We start with a small binder of 75 residues, three helices joined by loops, and a target called acetolactate synthase II large subunit, perhaps just one domain of it. The starting design has no dependable placement on the target, so we can't yet say which of its residues touch what. One caution covers everything that follows: the structures are modelled, and each verdict on binding is a prediction drawn from a modelled interface, not a measurement.

Here is the target: MGARLTIARNEIGFSQAAMAEAIGVSPRAYHSYEKGERGMPVEALVAMGERFEVDVPWLLLGTKSIRAGHDFDALKHIESSLDKHLTDEGIKIKSEKRGAIVARWYQSHVEGREVTDDDVHTWIELVRE

And here is the binder we start from: MSERERVIEEFADVHKRLARLLKAGKLSREDIEVKEKLKEAAREFGNAKPGDKPKKIKELRAAIREARKALKEIE

Here is the predicted structure of the unmutated complex.
Amino acid sequence: MGARLTIARNEIGFSQAAMAEAIGVSPRAYHSYEKGERGMPVEALVAMGERFEVDVPWLLLGTKSIRAGHDFDALKHIESSLDKHLTDEGIKIKSEKRGAIVARWYQSHVEGREVTDDDVHTWIELVRE
Amino acid sequence: MSERERVIEEFADVHKRLARLLKAGKLSREDIEVKEKLKEAAREFGNAKPGDKPKKIKELRAAIREARKALKEIE
Repeated sequence: MGARLTIARNEIGFSQAAMAEAIGVSPRAYHSYEKGERGMPVEALVAMGERFEVDVPWLLLGTKSIRAGHDFDALKHIESSLDKHLTDEGIKIKSEKRGAIVARWYQSHVEGREVTDDDVHTWIELVRE
Repeated sequence: MSERERVIEEFADVHKRLARLLKAGKLSREDIEVKEKLKEAAREFGNAKPGDKPKKIKELRAAIREARKALKEIE
């Protein structure tokens, strides 16, 4: 994700500091996202997509979206639901692994597949270690 | 809201609208040149040394005005 974030920023034309300001994160946090040291919060991902028309599935997965538009309400819901799953079970996972679950869940959503609690639990166990 | 925050907001609006039209195949060759000049002004704005920042804000605003003219004719 970090390298793709750098590409997206360069297409917009902004420096890291200007991009950070534009999406409501600190310059230090933004630098960490591009370095791959920290996972990007969903609010910042939404800002990239909504304000700058960045392909958010491509940021997350590296595959270009062929669908028109993005369902940012679904992304927000998925992130909130995953956070609840992790909190309720007392599980901690690294930000990049959390991002992988969000991306897989979102892909299932855009493909019209139902995502059950068992699916989410399975995905958590697959990345948990 | 500071002048810097306002210019970033104005840039984000025109960039987003041009990006959507590009995806839809609705930008002429001239419109694409306007979009590229806007991107270059944004790069110079973000890379400006402290003494040059007021000048680069003015230059970015000029590029935004050109983008708005193009958008008005397309939309």

Each round changes one or two binder residues in the best design so far, which I'll call the incumbent. Try to guess each result before I give it.

The first round pairs Ala12→His with Arg20→Gly, both in the binder's first helix. With no trusted pose, neither old residue has a contact we can name. Scored together, the predicted verdict is a loss, and the incumbent stays. The new model is no more certain about where the binder sits, so the contacts can't explain the result. One general point is that glycine tends to loosen a helix.

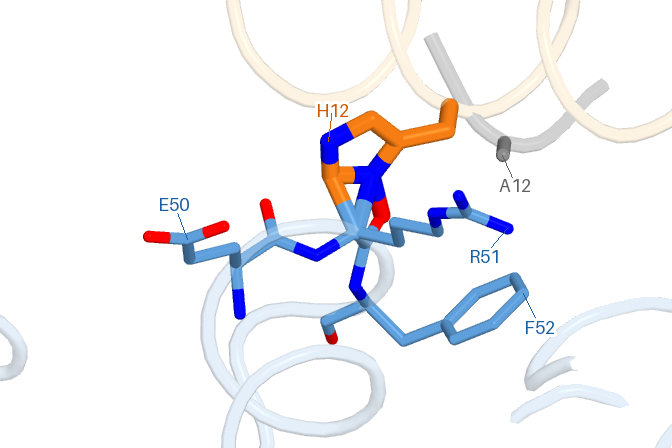
Close-up of Ala12→His near target residues Glu50, Arg51 and Phe52, with the old side chain gray, the new one orange and the target's residues blue. These views use one predicted model apiece and draw its polar contacts as dashes; the text goes by what most predictions agree on, which may be fewer bonds.

Next come Lys23→Ile, near the end of helix 1, and Phe45→Trp, in helix 2. Again, neither old residue has a reliable contact. In silico, the double variant's affinity improves over the incumbent, and both substitutions carry forward. Now there is a pose to read. The binder's Trp45 rests against the target's Ala18, while Ile23 only grazes the target's Glu53. Tryptophan's broad aromatic surface probably suits that small nonpolar neighbor, though the pair was tested together and the credit can't be divided.

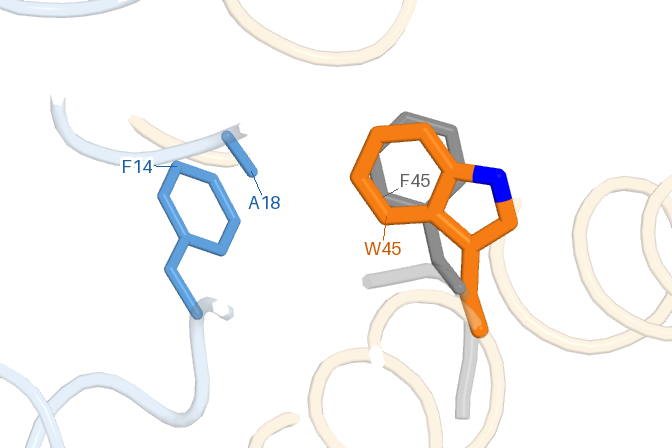
Close-up of Phe45→Trp beside target residues Phe14 and Ala18.

With a pose in hand, we turn to Ile8→Met in helix 1 and Arg43→Lys in helix 2. Ile8 sits against the target's Phe14, Glu21 and Ala22. Arg43 hydrogen-bonds through its side chain to the backbone of Asn10, and its own backbone pairs with that of Gly13. The prediction is a binder much looser than the incumbent, which stays. The model loses its trusted placement, so no new contacts can be read. Methionine is more flexible than isoleucine, and lysine can't fully copy arginine's hydrogen bonding; either change could be to blame.

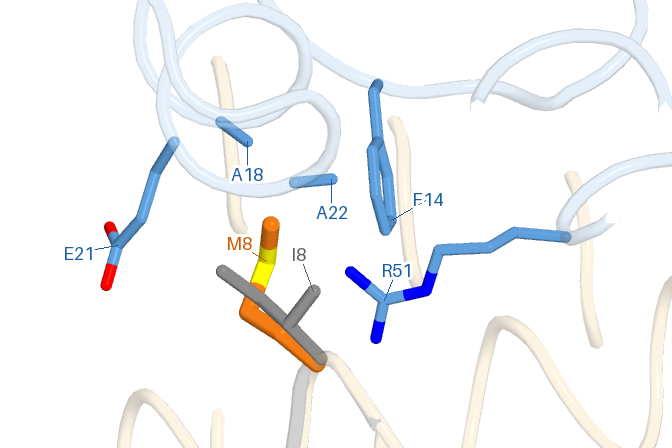
Close-up of Ile8→Met, laid onto the earlier pose, with target residues Phe14, Ala18, Glu21, Ala22 and Arg51.

The next substitution stands alone: Glu9→Asn, in helix 1, where the glutamate has only a faint contact with the target's Arg51. Predicted binding is better than the incumbent's, so Asn9 is carried forward. The asparagine now hydrogen-bonds to Arg51. Opposite charges alone gave little contact here, and the likely gain is a defined polar interaction from a shorter, neutral side chain.

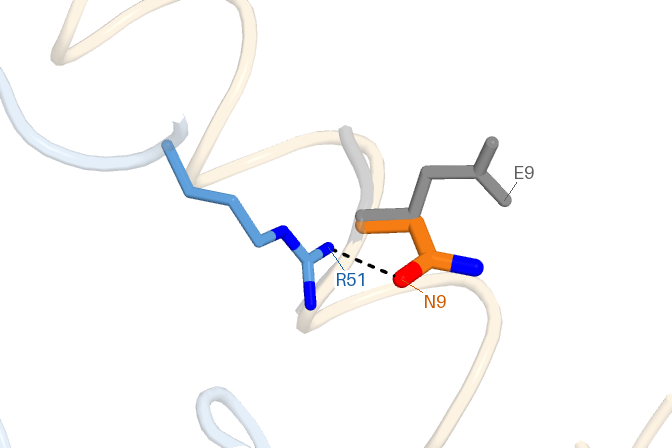
Close-up of Glu9→Asn facing target residue Arg51.

Two helix 1 residues change in the following round: Arg4→Ile and Phe11→Arg. Arg4 lies along the target's Glu21 and forms a salt bridge with it. Phe11 nestles among Ile12, Phe14 and Phe52, a greasy patch on the target. Predicted affinity turns out far lower, and the incumbent holds. The confident pose is gone. The pair removes a charge that matches Glu21 and puts another into nonpolar surroundings, which plausibly hurts, but this round can't weigh one against the other.

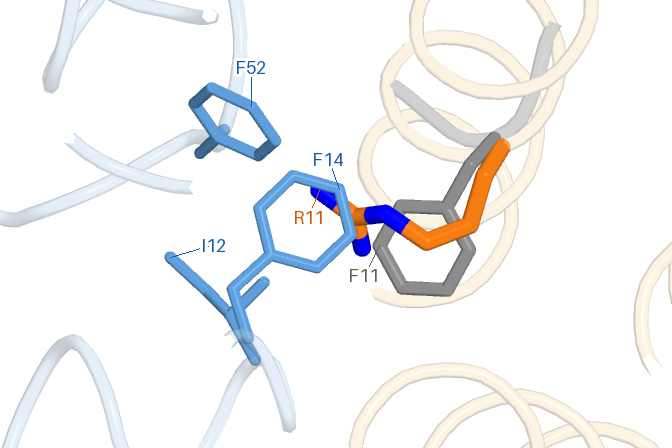
Close-up of Phe11→Arg, laid onto the earlier pose, with target residues Ile12, Phe14 and Phe52.

Back to position 9, with Asn9→Tyr. The asparagine it replaces is the one hydrogen-bonding to the target's Arg51. With tyrosine there, predicted binding appears severely diminished, and the incumbent keeps Asn9. No trusted contact replaces the old one. Tyrosine can also hydrogen-bond, so its much larger ring is the likelier problem.

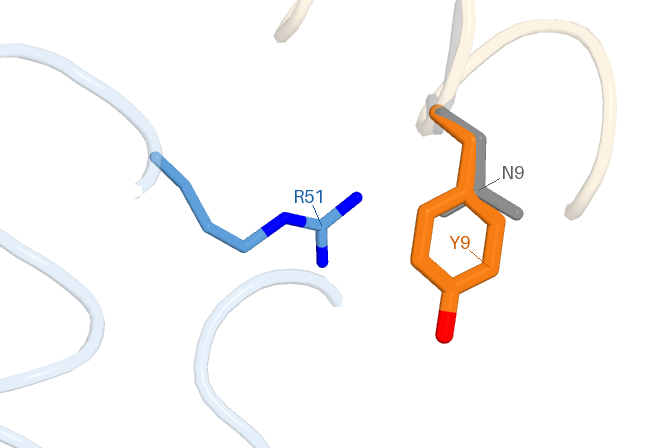
Close-up of Asn9→Tyr, laid onto the earlier pose, with target residue Arg51.

Now Ile8→Leu, by itself. Ile8 still sits against Phe14, Glu21 and Ala22 of the target. The predicted verdict is a large loss, and Ile8 stays. The placement falls apart in the model. Leucine is just as greasy and about the same size, so the shape of the side chain probably matters here, not simply its oiliness.

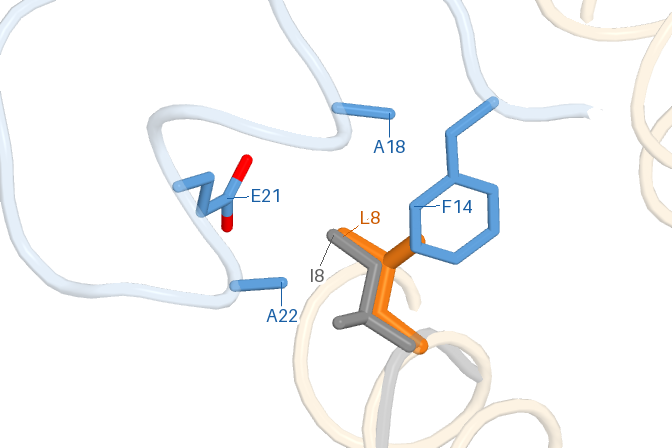
Close-up of Ile8→Leu, laid onto the earlier pose, with target residues Phe14, Ala18, Glu21 and Ala22.

Another pair in helix 1: Arg4→Phe and Arg20→Phe. Each arginine pairs with an acid on the target, Arg4 with Glu21 and Arg20 with Glu53, through both close contact and a salt bridge. In silico, affinity declines sharply relative to the incumbent, which is unchanged. No reliable contacts survive to be read. Two positive charges facing two negative ones have been swapped for neutral rings, a reasonable explanation for the pair as a whole.

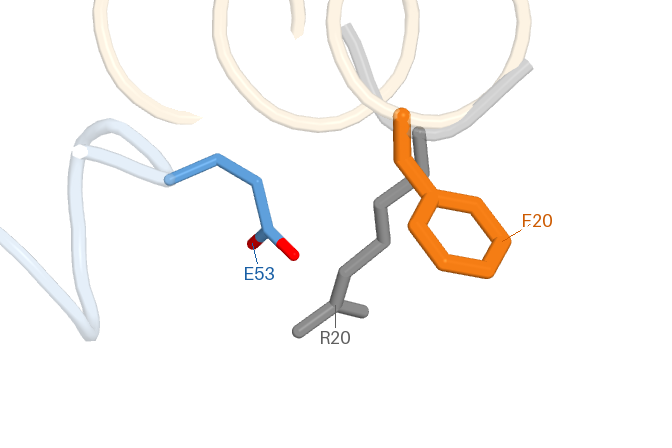
Close-up of Arg20→Phe, laid onto the earlier pose, with target residue Glu53.

Next are Lys16→Tyr and Ile23→Val. Lys16 hydrogen-bonds to the backbone of the target's Glu50 and lies against Arg51; Ile23 still only brushes Glu53. The model expects a much looser binder, and neither substitution is kept. The pose can't be trusted afterward. Ile23 had little contact to lose, so suspicion falls on replacing Lys16 with a bulky ring, though the two changes aren't separated.

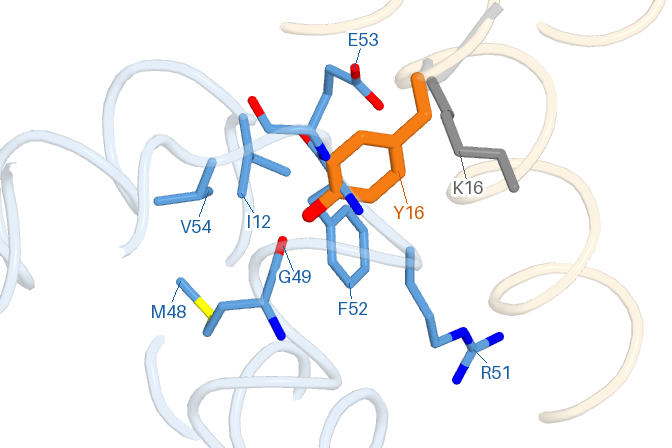
Close-up of Lys16→Tyr, laid onto the earlier pose, among target residues including Ile12, Arg51, Phe52 and Glu53.

His15→Gln is tested alone. His15, in helix 1, lies against the target's Ile12 and Phe52 and hydrogen-bonds to the backbone of Phe52. Predicted binding is far worse than the incumbent's, so His15 remains. The settled pose disappears. Glutamine can still hydrogen-bond but has no ring to set against these two nonpolar residues, which may be what is missed.

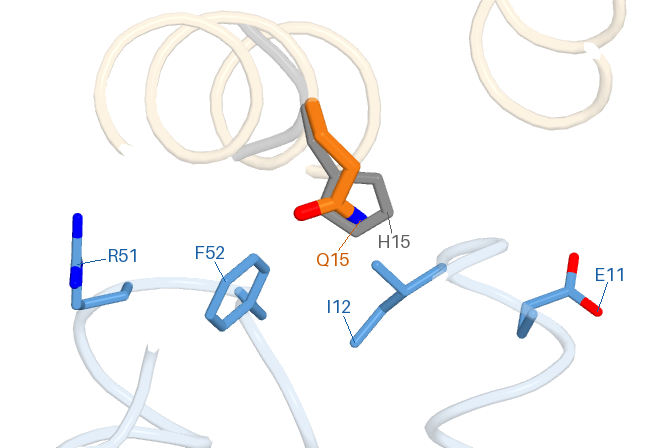
Close-up of His15→Gln, laid onto the earlier pose, with target residues Glu11, Ile12, Arg51 and Phe52.

The next round joins Glu5→Gln to Ala12→Arg. Glu5 has only a slight contact with the target's Glu21, while Ala12 fits closely against Arg51 and Phe52. Predicted affinity turns out much lower, and the incumbent stands. No dependable contacts remain. A long, positively charged side chain beside Arg51 is a likely cause, but Glu5 changed too.

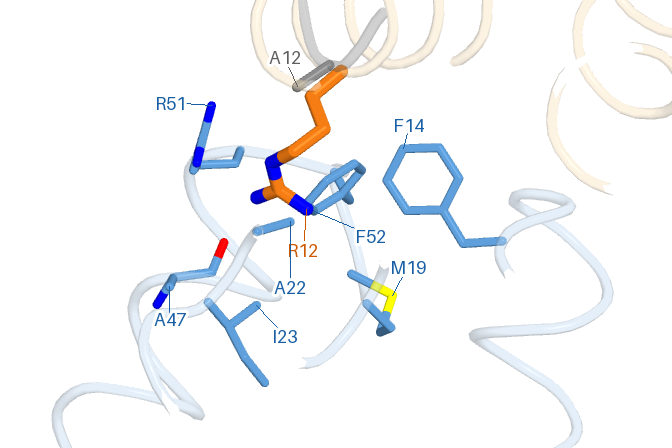
Close-up of Ala12→Arg, laid onto the earlier pose, among target residues including Phe14, Arg51 and Phe52.

Now two aromatics side by side: Ile8→Phe and Asn9→Trp. They replace the isoleucine against Phe14, Glu21 and Ala22, and the asparagine hydrogen-bonded to Arg51. In their presence, predicted binding appears greatly diminished, and the incumbent stays. Once more the model can't settle on a placement. Both newcomers are bulkier than what they replace, so crowding is a fair guess.

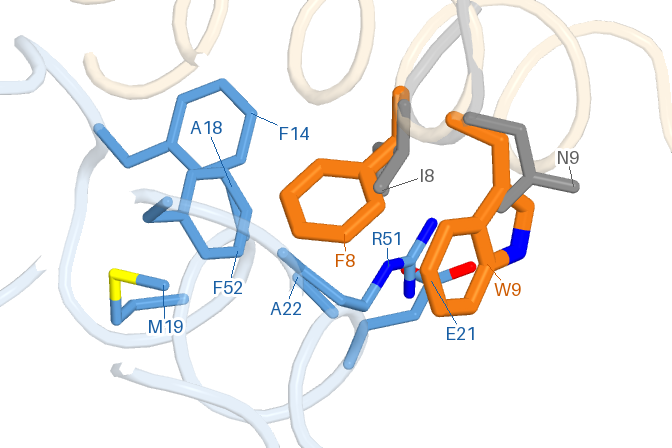
Close-up of Ile8→Phe and Asn9→Trp, laid onto the earlier pose, among target residues including Phe14, Glu21, Ala22 and Arg51.

Position 12 returns, alone this time, as Ala12→Glu. The alanine still lies against Arg51 and Phe52. You might expect a negative charge to welcome Arg51. The predicted verdict is a large loss, and Ala12 stays. No trusted pose comes back. Since opposite charge doesn't rescue it, size and polarity at this close contact look like the more probable trouble.

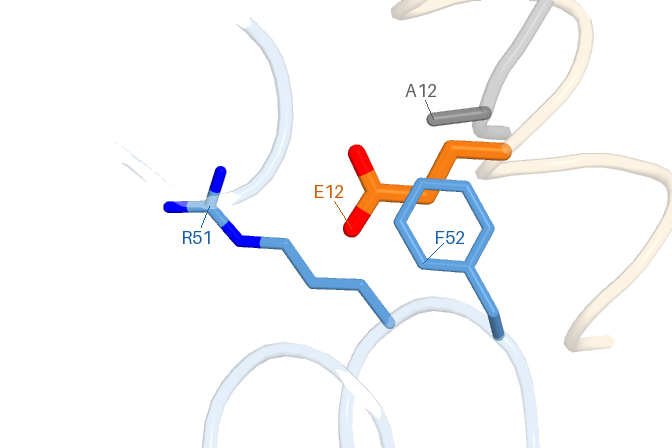
Close-up of Ala12→Glu with target residues Arg51 and Phe52.

Then Ile23→Arg, also alone, replacing the isoleucine that just skims Glu53. In silico, affinity improves over the incumbent, and Arg23 is carried forward. It now lies against Glu53 and forms a salt bridge with it. Opposite charges are the natural explanation.

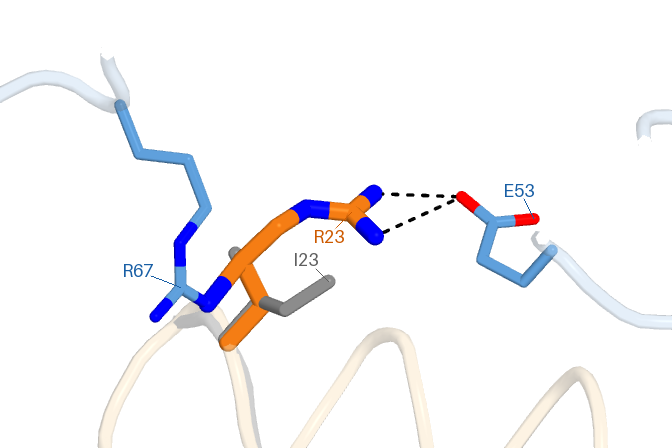
Close-up of Ile23→Arg, with the old binder laid onto the new pose and target residues Glu53 and Arg67 shown.

His15→Tyr and Arg20→Lys go in together. His15 touches Ile12 and Phe52 and hydrogen-bonds to Phe52's backbone; Arg20 contacts Glu53 and forms a salt bridge with it. The model calls the binder likely tighter than the incumbent, and both changes are kept. Tyr15 holds its place against Ile12 and Phe52 without the hydrogen bond, Lys20 stays against Glu53 without a listed salt bridge, and the binder's Ala12 gains contact with Arg51. Tyrosine's larger ring may suit the nonpolar pair, but the contacts don't fully account for the gain or divide it.

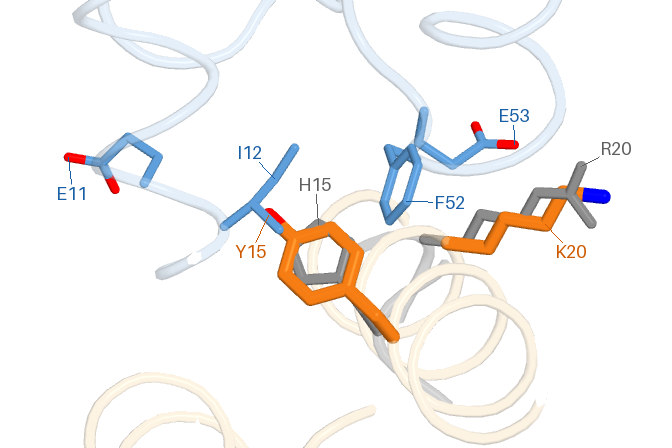
Close-up of His15→Tyr and Arg20→Lys with target residues Glu11, Ile12, Phe52 and Glu53.

Away from the interface, we try Ser28→Asn in a loop and Lys58→Arg in helix 3. Neither old residue has a lasting contact with the target. Predicted binding is on par with the incumbent's, which is retained. The new residues don't reach the target either, and both swaps are chemically mild.

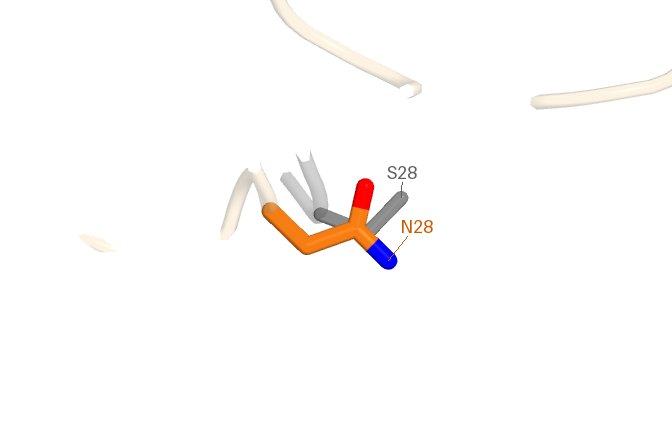
Close-up of Ser28→Asn, with no target residue close enough to be drawn.

Also in helix 3, Ala67→Met replaces a residue with no steady target contact. Predicted affinity turns out lower, and Ala67 stays. Met67 doesn't touch the target, yet the binder's Lys16 loses its contact with Arg51. An indirect effect is possible, but the contacts don't show how it would travel.

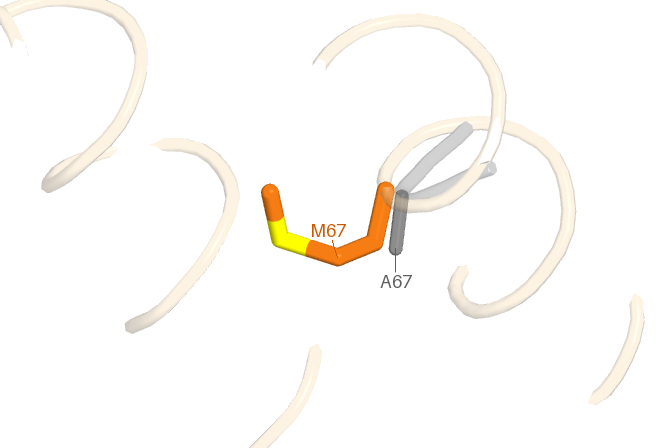
Close-up of Ala67→Met, with the old binder laid onto the new pose and no target residue close enough to be drawn.

Arg4→Ala now tests position 4 alone. Arg4 still contacts Glu21 and forms a salt bridge with it. With alanine there, predicted binding appears diminished, plainly but not drastically, and Arg4 remains. Ala4 makes no steady contact, while the binder's Glu5 moves against Glu21, acid to acid. Losing the matching positive charge is the likely cost.

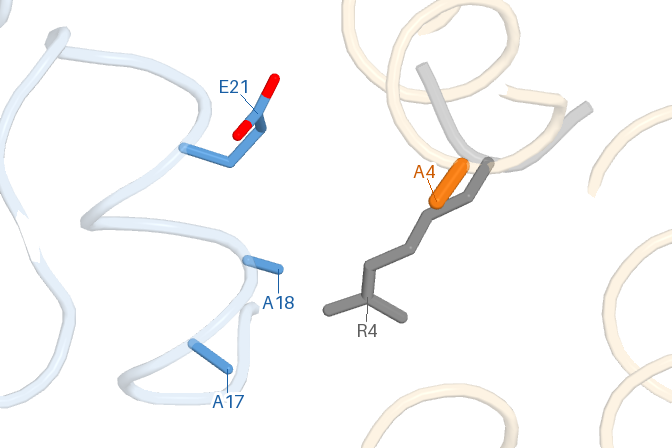
Close-up of Arg4→Ala with target residues Ala17, Ala18 and Glu21.

Finally, Glu5→Asp and Ala19→Leu. Glu5 has its slight contact with Glu21, and Ala19 sits close against Glu53. The predicted verdict is a large loss, so the incumbent stands. The model has no reliable pose to offer. Leucine's extra bulk beside Glu53 may be the trouble, but the shortened acid can't be cleared.

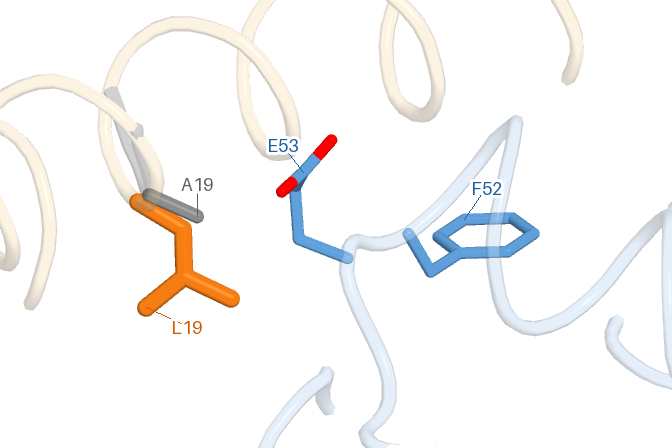
Close-up of Ala19→Leu, laid onto the earlier pose, with target residues Phe52 and Glu53.

That leaves the design carrying Asn9, Tyr15, Lys20, Arg23 and Trp45 as the overall best, predicted to be far better than the start and now confidently placed: MSERERVINEFADVYKRLAKLLRAGKLSREDIEVKEKLKEAAREWGNAKPGDKPKKIKELRAAIREARKALKEIE

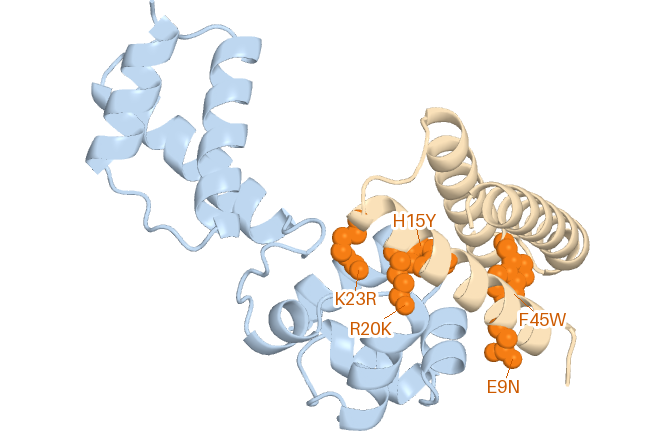
The whole final complex, with the target pale blue, the binder pale orange and the side chains that differ from the start shown as orange spheres.

So what does this target want from a binder? The predictions favor a first helix that carries most of the interface, with helix 2 in support. Against the nonpolar patch around Ile12, Phe14, Ala18, Ala22 and Phe52, they favor Ile8, Phe11, an aromatic at 15 and Trp45. Isoleucine's shape seems to matter, since even leucine fails alone; the cases for Phe11 and Trp45 rest on paired changes.

Around that patch, the target's acids call for positive charge: Arg4 toward Glu21, and Arg23 toward Glu53, each supported by a test of its own. Lys20 also lies by Glu53, and Lys39 forms a salt bridge with Glu11, though position 39 was never varied. Lys16 and Arg43 reach the target's backbone, but their importance was tested only in pairs.

Facing Arg51, the predictions favor a small polar residue at 9 and small, nonpolar alanine at 12. Avoid a bulky ring at 9 or a charged side chain at 12, whichever its sign. Keep 19 small as well, with less certainty. And don't assume that positions away from the target are free: the mild changes at 28 and 58 make little difference, but methionine at 67 carries a predicted cost.